Mutations at the interface of an antibody Fv with ribosome-binding factor A

The starting design is an antibody Fv that sits over a loop and the neighbouring helices of ribosome-binding factor A from a Deltaproteobacteria bacterium. All structures and binding outcomes described here come from computation, not measurement.

Target sequence: MHRHQETPRRIRVAEHLKHQISEIVLTEVEDPRVAFVTITGVEVSADLRHAKVYFSLIGSEEARQACHRGLMRARGFIKRELAKRVRLRYMPELTFLHDHSLEHGARIEALLKSLHPQEEAAQEEPSPPKIVP

Starting design: VH: DVQLQESGPSLVKPSQTLSLTCSVTGDSSNLEGWSWIRKFPGNRLEYMGYVADADFKFYNPSLKSRISITRDTSKNQYYLDLNSVTTEDTATYYCANYNGSYWGQGTLVTVSA VL: DIVLTQSPATLSVTPGNSVSLSCRASQSVSSRLHWYQQKSHESPRLLIKYASTLTSGIPSRFRGRGRGTRFRLSINSVETEDFGMYFCQQGLTLPYTFGGGTKLEIK

A model of the two together, with the target as the first chain:
Amino acid sequence: MHRHQETPRRIRVAEHLKHQISEIVLTEVEDPRVAFVTITGVEVSADLRHAKVYFSLIGSEEARQACHRGLMRARGFIKRELAKRVRLRYMPELTFLHDHSLEHGARIEALLKSLHPQEEAAQEEPSPPKIVP
Amino acid sequence: DVQLQESGPSLVKPSQTLSLTCSVTGDSSNLEGWSWIRKFPGNRLEYMGYVADADFKFYNPSLKSRISITRDTSKNQYYLDLNSVTTEDTATYYCANYNGSYWGQGTLVTVSA
Amino acid sequence: DIVLTQSPATLSVTPGNSVSLSCRASQSVSSRLHWYQQKSHESPRLLIKYASTLTSGIPSRFRGRGRGTRFRLSINSVETEDFGMYFCQQGLTLPYTFGGGTKLEIK
């Protein structure tokens, strides 16, 4: 059984959104609560009206809750930046969800290898403040 | 476009509290986290701390319990209080957003009897 | 604290020539190294963020590179407006720290 047209387009849109959201959060969202976040995945609905944005942050539960507050505060800004960078018929609503897979499966060598450059930068105390772009 | 402006006294006596205000104008919808940085005579810069919200702050350990950074979101202002100052606290004080994209003009504060 | 060592302390250059400024960290800061310019009687101005990303409004003659502990800021064809102090700043490990600066002056 094949789901050719819907599955490949949703996958390409999700991958594109993941890359663009990651870049926007890293370079344009100026908030210490999200400064060390990793965007680990995006899932889009079949109608492309909703996107689940998964994030991970190595640290305490307090740091993860602060990161969620920061992403929620920045949601409108992220959507406006996406509109400049991605050509979609509709800008999806964004929901931010914590990705527990890194927390429980931290020993998965493939994930650790894929995060190598970011993992060293992301290892920080629960309140990782900085003065940076 | 965002602008920051420091205000407060330019002269403070030893043992007193240095209190400064940073006023923020313009569209700050992508910004959170408001920092104080000071520059000593001799061009040495020190990162003093920041505030993002009530549960997310940082104070440089070099300043320990002397520093407090607070904010009033209804006025778009944030504040520095530095207690028990000495002449070694004489510096130009800057407010900036967390990532350093926007800085105030700086205000020279002299601590002298 | 992470110590950032900038060299040289002073760099004299004739306008039109190119220069490179060094910043070395006492331990890895990954790519979280930023460059500021500060002219006399002005506030610091962010030039380069995350080692290599040019800030909006900064001329393309400025370029940053590096990762880990060694970083450079290059200015291709220095203009008279470029003279002043240059600071690196690390944003990985609290407390954040600044280098001691490099003074870029006219030869």

Numbering is sequential along each chain. Binder residues are marked VH or VL, and unmarked residues belong to the target.

In CDR-H1, VH Asn30 and VH Glu32 pair their backbones with that of Glu30, and VH Glu32 forms a salt bridge with Arg73. CDR-H2 covers Pro32 and Arg33, while CDR-H3 hydrogen-bonds to Glu30 and rests against Asp31 and Pro32. VL touches Leu26, Thr27, Ala35 and Phe36. Each round mutates the reference, the best design so far, and is compared with it.

Round 1 introduces VH p.Glu32Pro, which is predicted to strengthen binding. The proline still lies against Asp31 and Arg73, but gives up the salt bridge and the backbone hydrogen bond to Glu30. As the pose adjusts, VH Asp53 exchanges Arg69 for Arg73 as a salt-bridge partner, and VH Leu31 loses its bond to Arg73. The contacts alone do not explain the gain, though a compact, uncharged residue may sit more easily beside the acidic Asp31. This variant becomes the reference.

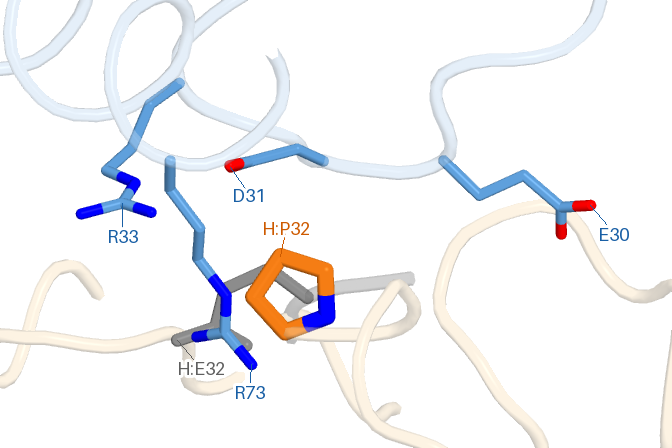
VH p.Glu32Pro, with the old side chain in gray, the new one in orange, and target Glu30, Asp31, Arg33 and Arg73 in blue. Dashes in these pictures mark polar contacts in a single prediction; the text counts only contacts that most of the models share.

In round 2, VH p.Ala52Leu gives a large predicted loss. The alanine of CDR-H2 rests on Pro32, whereas the leucine variant cannot be placed reliably on the target. There is probably too little room for a branched side chain.

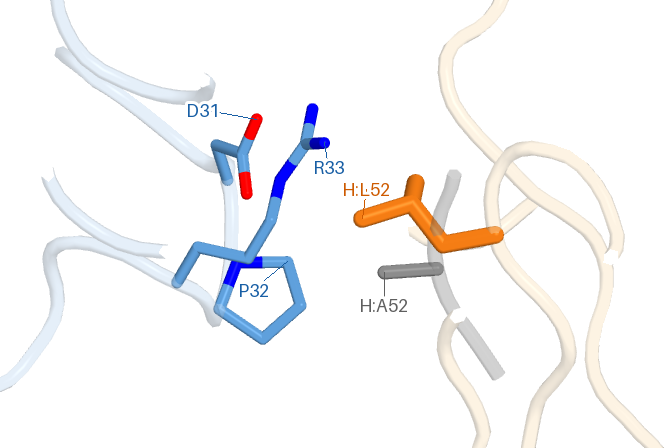
VH p.Ala52Leu beside target Asp31, Pro32 and Arg33.

Round 3 tests VH p.Ala52His, and this variant is expected to be a much weaker binder. The close fit of alanine against Pro32 again gives way to an uncertain pose. Since a polar ring fares like a hydrophobic chain, size is the likely obstacle.

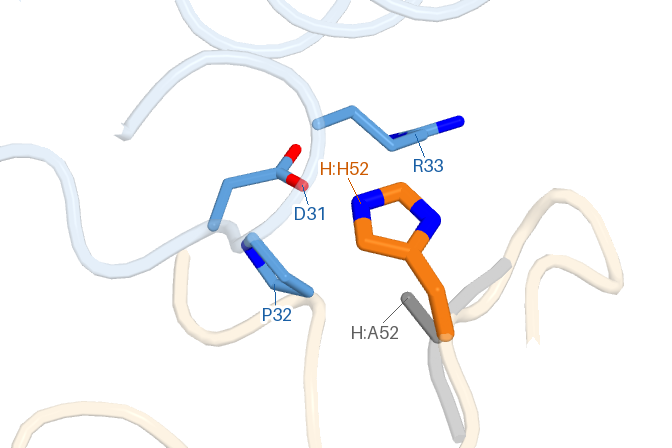
VH p.Ala52His laid onto the earlier design's pose, near target Asp31, Pro32 and Arg33.

Round 4 combines VH p.Leu31Ile + p.Asn99Lys, with essentially no predicted effect. The isoleucine contacts Glu30 as the leucine does. In CDR-H3, where the asparagine only leans on Glu30, the lysine adds hydrogen bonds to the backbones of Leu26 and Val29. However, the shifted pose loses the bonds from VH Ser101 to Glu30 and from VL Lys49 to Thr27, which may cancel the benefit. The reference stays unchanged.

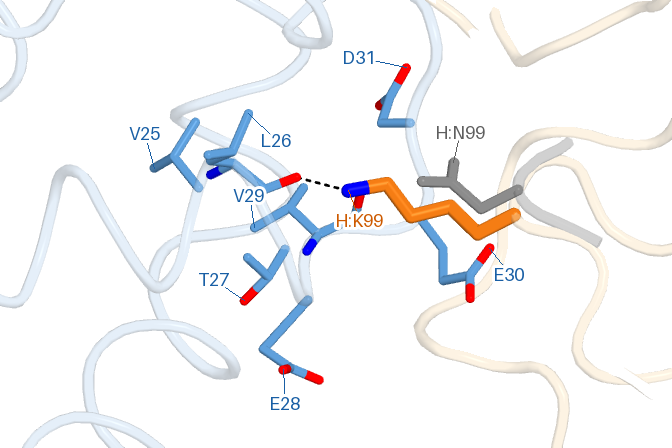
VH p.Asn99Lys alongside the target stretch from Val25 to Asp31.

VH p.Ser29Gln + p.Ala54Asp, in round 5, is expected to hurt considerably. VH Ser29 bonds through its backbone to Arg73, but the glutamine finds no lasting partner. The aspartate, replacing an alanine that just grazes Arg69, forms a salt bridge with Arg33. Meanwhile VH Leu31, VH Pro32 and VH Ala52 lose their packing on Glu30, Asp31 and Pro32, respectively. A new charge pair apparently cannot compensate for a looser hold on the loop.

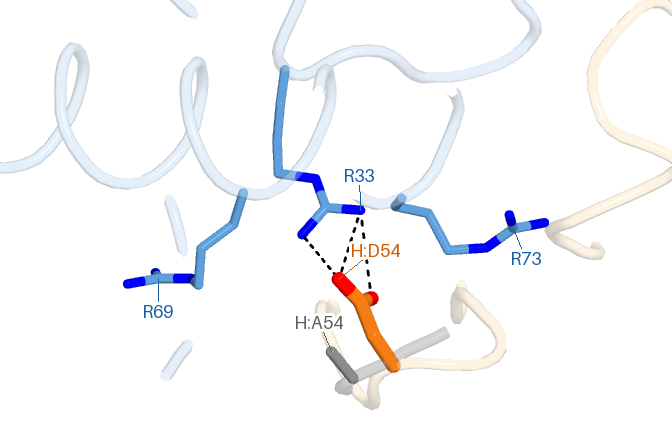
VH p.Ala54Asp with target Arg33, Arg69 and Arg73, the old binder laid onto the new pose.

For VH p.Tyr98Trp + VL p.Tyr50Lys in round 6, the predicted effect is negative. The tryptophan keeps Asp31 and Pro32 but trades Ala35 for Glu30. VL Tyr50 lies against Leu26 and Thr27, and its replacement turns instead to salt bridges with Glu28 and Glu30. The charges are complementary, yet VH Ser29, VH Asn30 and VH Leu31 all lose contacts, so disturbance of CDR-H1 may be the cost.

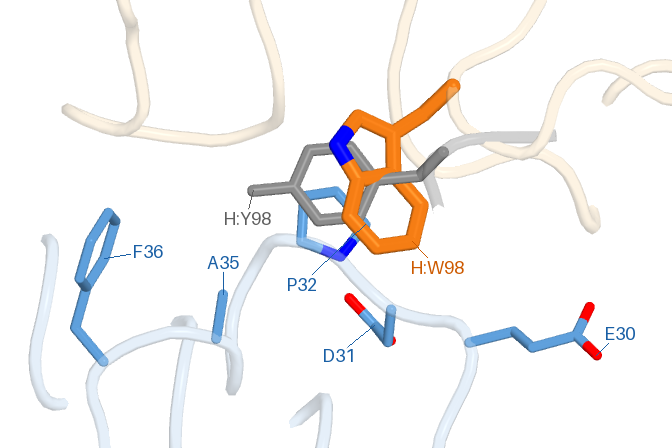
VH p.Tyr98Trp with target Glu30, Asp31, Pro32, Ala35 and Phe36.

Round 7 pairs VH p.Leu31Phe + VL p.Tyr50Thr, which is predicted to weaken binding greatly. The phenylalanine does not maintain the leucine's contact with Glu30. The short threonine gives up Leu26 and Thr27 and only brushes Glu30, and the Fv adopts a different pose. Either mutation could be responsible.

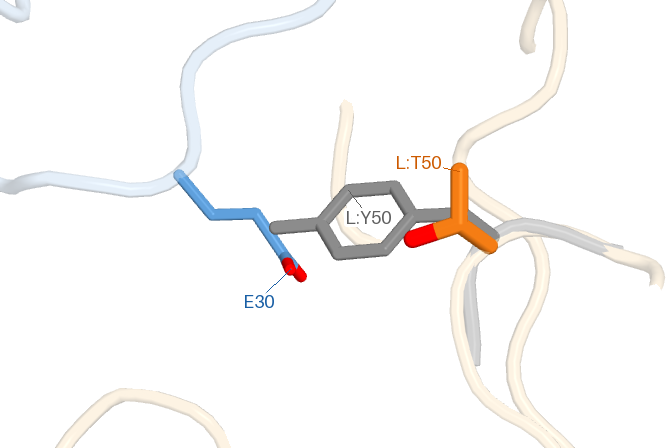
VL p.Tyr50Thr near target Glu30, the old binder laid onto the new pose.

With VH p.Pro32Gly + VL p.Ser28Tyr, the round 8 variant is expected to be a stronger binder. Glycine gives up the packing on Asp31 and Arg73 but, in a new pose, restores the backbone hydrogen bond with Glu30. Unlike proline, it has an amide hydrogen to donate. Neither residue at VL position 28, in CDR-L1, touches the target consistently. The glycine is thus the more plausible cause, although the pair is never separated. Both mutations pass into the reference.

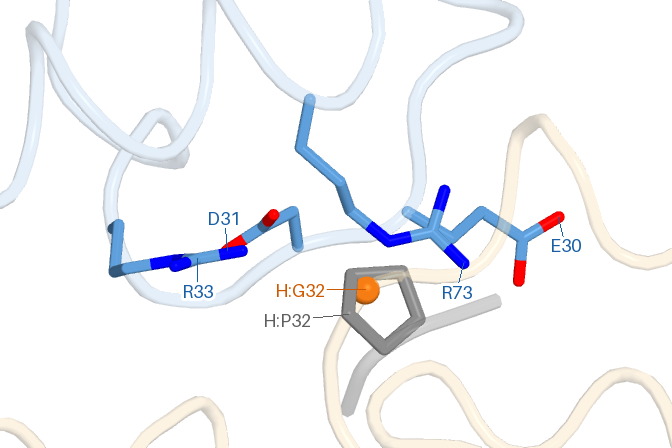
VH p.Pro32Gly with target Glu30, Asp31, Arg33 and Arg73.

A large predicted loss follows VH p.Gly32Leu + p.Ser101Asn in round 9. Both positions keep their hydrogen bonds to Glu30, and the leucine adds packing on Asp31, Arg73 and Ala74. However, the backbones of VH Ser28, VH Ser29 and VH Leu31 all release Arg73. The bulkier leucine may displace this arginine from CDR-H1, though the asparagine could also contribute.

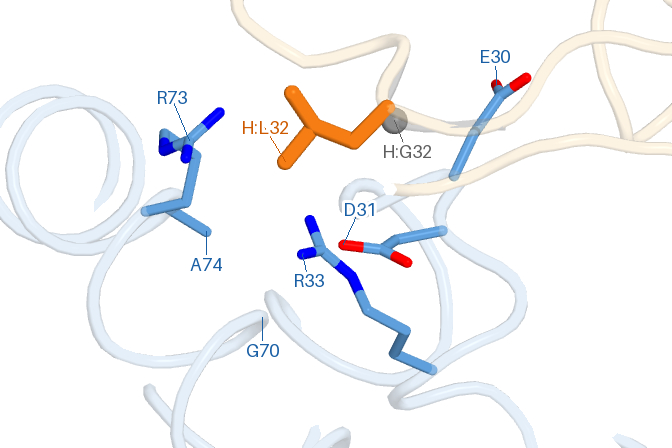
VH p.Gly32Leu with target Glu30, Asp31, Arg73 and Ala74, the old binder laid onto the new pose.

In round 10, VH p.Asn30Tyr + p.Asn99Lys is expected to hurt badly. The tyrosine retains the backbone pairing with Glu30 and the contact with Phe77, but lacks the asparagine's hydrogen bond to the Glu28 backbone. The lysine merely rests on Glu30, like the residue it replaces, so a polar anchor is lost without evident compensation.

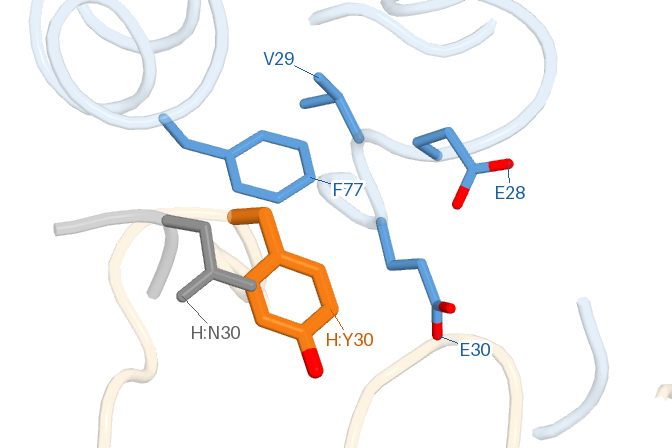
VH p.Asn30Tyr with target Glu28, Val29, Glu30 and Phe77.

Round 11 applies VH p.Ala52His to the current reference, and the predicted effect is strongly negative. The alanine here fits against both Pro32 and Arg33, while histidine again yields no dependable pose. The site seems just as tight with VH Gly32 present.

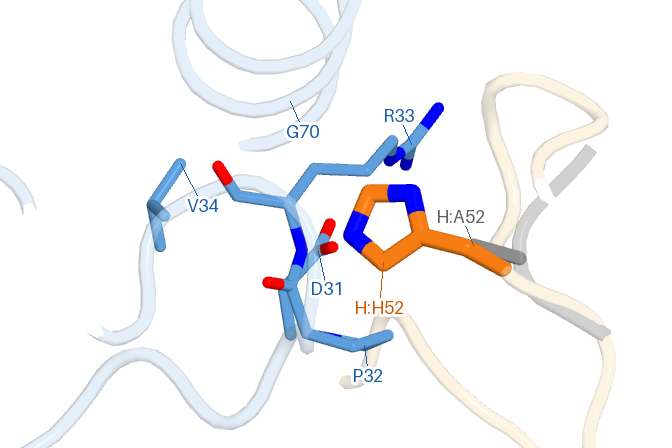
VH p.Ala52His laid onto the earlier design's pose, near target Pro32, Arg33, Val34 and Gly70.

Round 12 brings VH p.Gly33Ala + p.Asn99Lys, predicted to weaken binding substantially. The glycine only skims Glu30, Asp31 and Pro32, whereas the alanine presses on Pro32, and the lysine gains a bond to the Leu26 backbone. These added contacts do not account for the loss. Even a methyl group may crowd the loop, as the shifted pose would suggest.

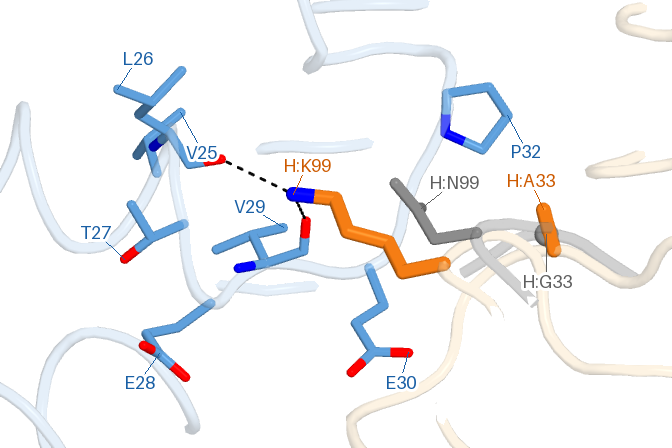
VH p.Gly33Ala + p.Asn99Lys with target Leu26, Val29, Glu30 and Pro32.

VH p.Phe56Leu, in round 13, gives a predicted loss. The phenylalanine of CDR-H2 spans Pro32, Arg33 and Ala66, while leucine reaches only Arg33. This lone mutation suggests that a broad ring is needed to cover the patch, and that hydrophobicity alone is insufficient.

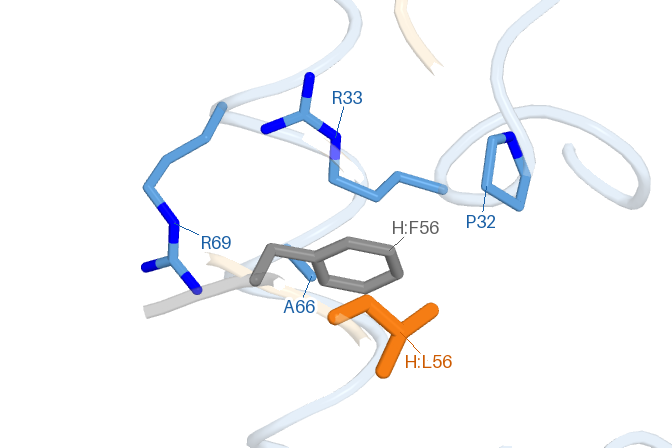
VH p.Phe56Leu with target Pro32, Arg33, Ala66 and Arg69.

The round 14 variant, VH p.Asn99Lys + VL p.Leu92Gln, is expected to be a weaker binder. The lysine keeps the contact with Glu30 without forming a salt bridge, and VL position 92, in CDR-L3, has no stable target contact before or after. The pose moves and VL Arg32 leaves Phe36, so the effect may be indirect.

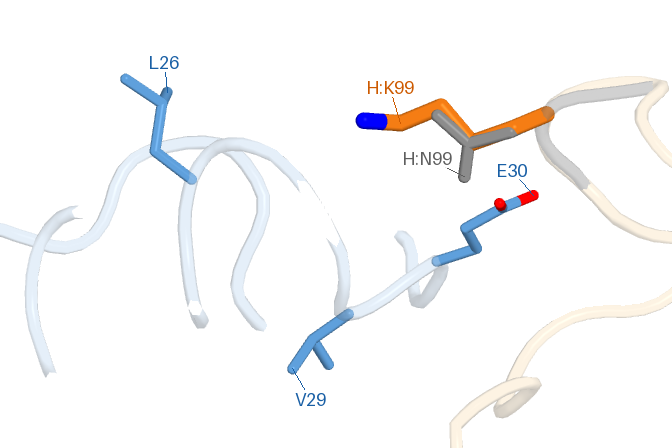
VH p.Asn99Lys with target Leu26, Val29 and Glu30, the old binder laid onto the new pose.

In round 15, VH p.Asn30Tyr + p.Gly33Ala is predicted to weaken binding. The tyrosine again lacks the bond to Glu28. The alanine meets Pro32, but VH Tyr50 and VH Ala52 lose that residue, and VH Ser29 releases Arg73. Added bulk in CDR-H1 seems to displace existing contacts.

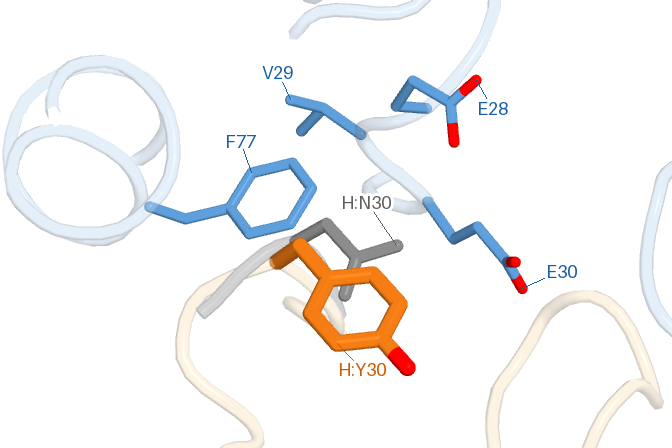
VH p.Asn30Tyr with target Glu28, Val29, Glu30 and Phe77, the old binder laid onto the new pose.

The best design overall is therefore that of round 8, which differs from the start by VH p.Glu32Gly + VL p.Ser28Tyr. Its interface is modelled with confidence, and it is expected to be a much stronger binder than the starting Fv.

Final design: VH: DVQLQESGPSLVKPSQTLSLTCSVTGDSSNLGGWSWIRKFPGNRLEYMGYVADADFKFYNPSLKSRISITRDTSKNQYYLDLNSVTTEDTATYYCANYNGSYWGQGTLVTVSA VL: DIVLTQSPATLSVTPGNSVSLSCRASQYVSSRLHWYQQKSHESPRLLIKYASTLTSGIPSRFRGRGRGTRFRLSINSVETEDFGMYFCQQGLTLPYTFGGGTKLEIK

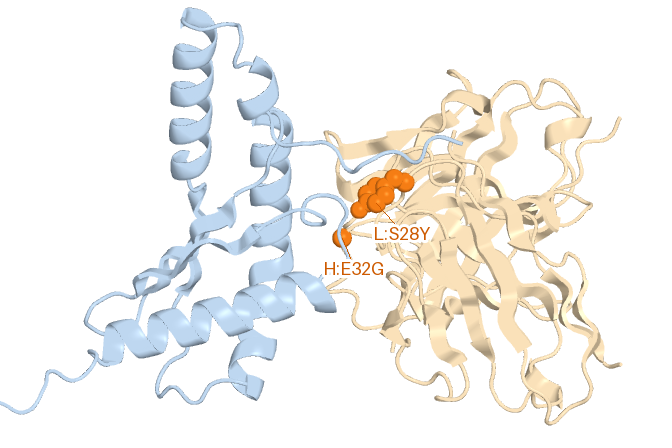
The whole final complex, with the target in pale blue, the binder in pale orange and the side chains that differ from the start as orange spheres.

Against this target, the predictions favor a close fit around the loop from Glu30 to Arg33. CDR-H1 carries much of the interface, bonding through its backbone to Glu30 and Arg73. It appears to suit glycine at VH positions 32 and 33, asparagine at VH 30 to reach Glu28, and an aliphatic residue at VH 31. Pro32 is best covered by a small residue at VH 52 and an aromatic ring at VH 56, supported by VH Tyr50 and VH Tyr98. The favored design also keeps acidic VH Asp53 against Arg33 and Arg69, and the small polar VH Asn97 and VH Ser101 against Glu30.

The predictions argue most clearly against enlarging VH Ala52 or exchanging VH Phe56 for leucine. Evidence from paired mutations also discourages bulk in CDR-H1 and replacement of VL Tyr50, and no variant with lysine at VH 99 brings a predicted gain. New salt bridges or extra packing are not expected to help when they loosen the existing hold on the loop and Arg73.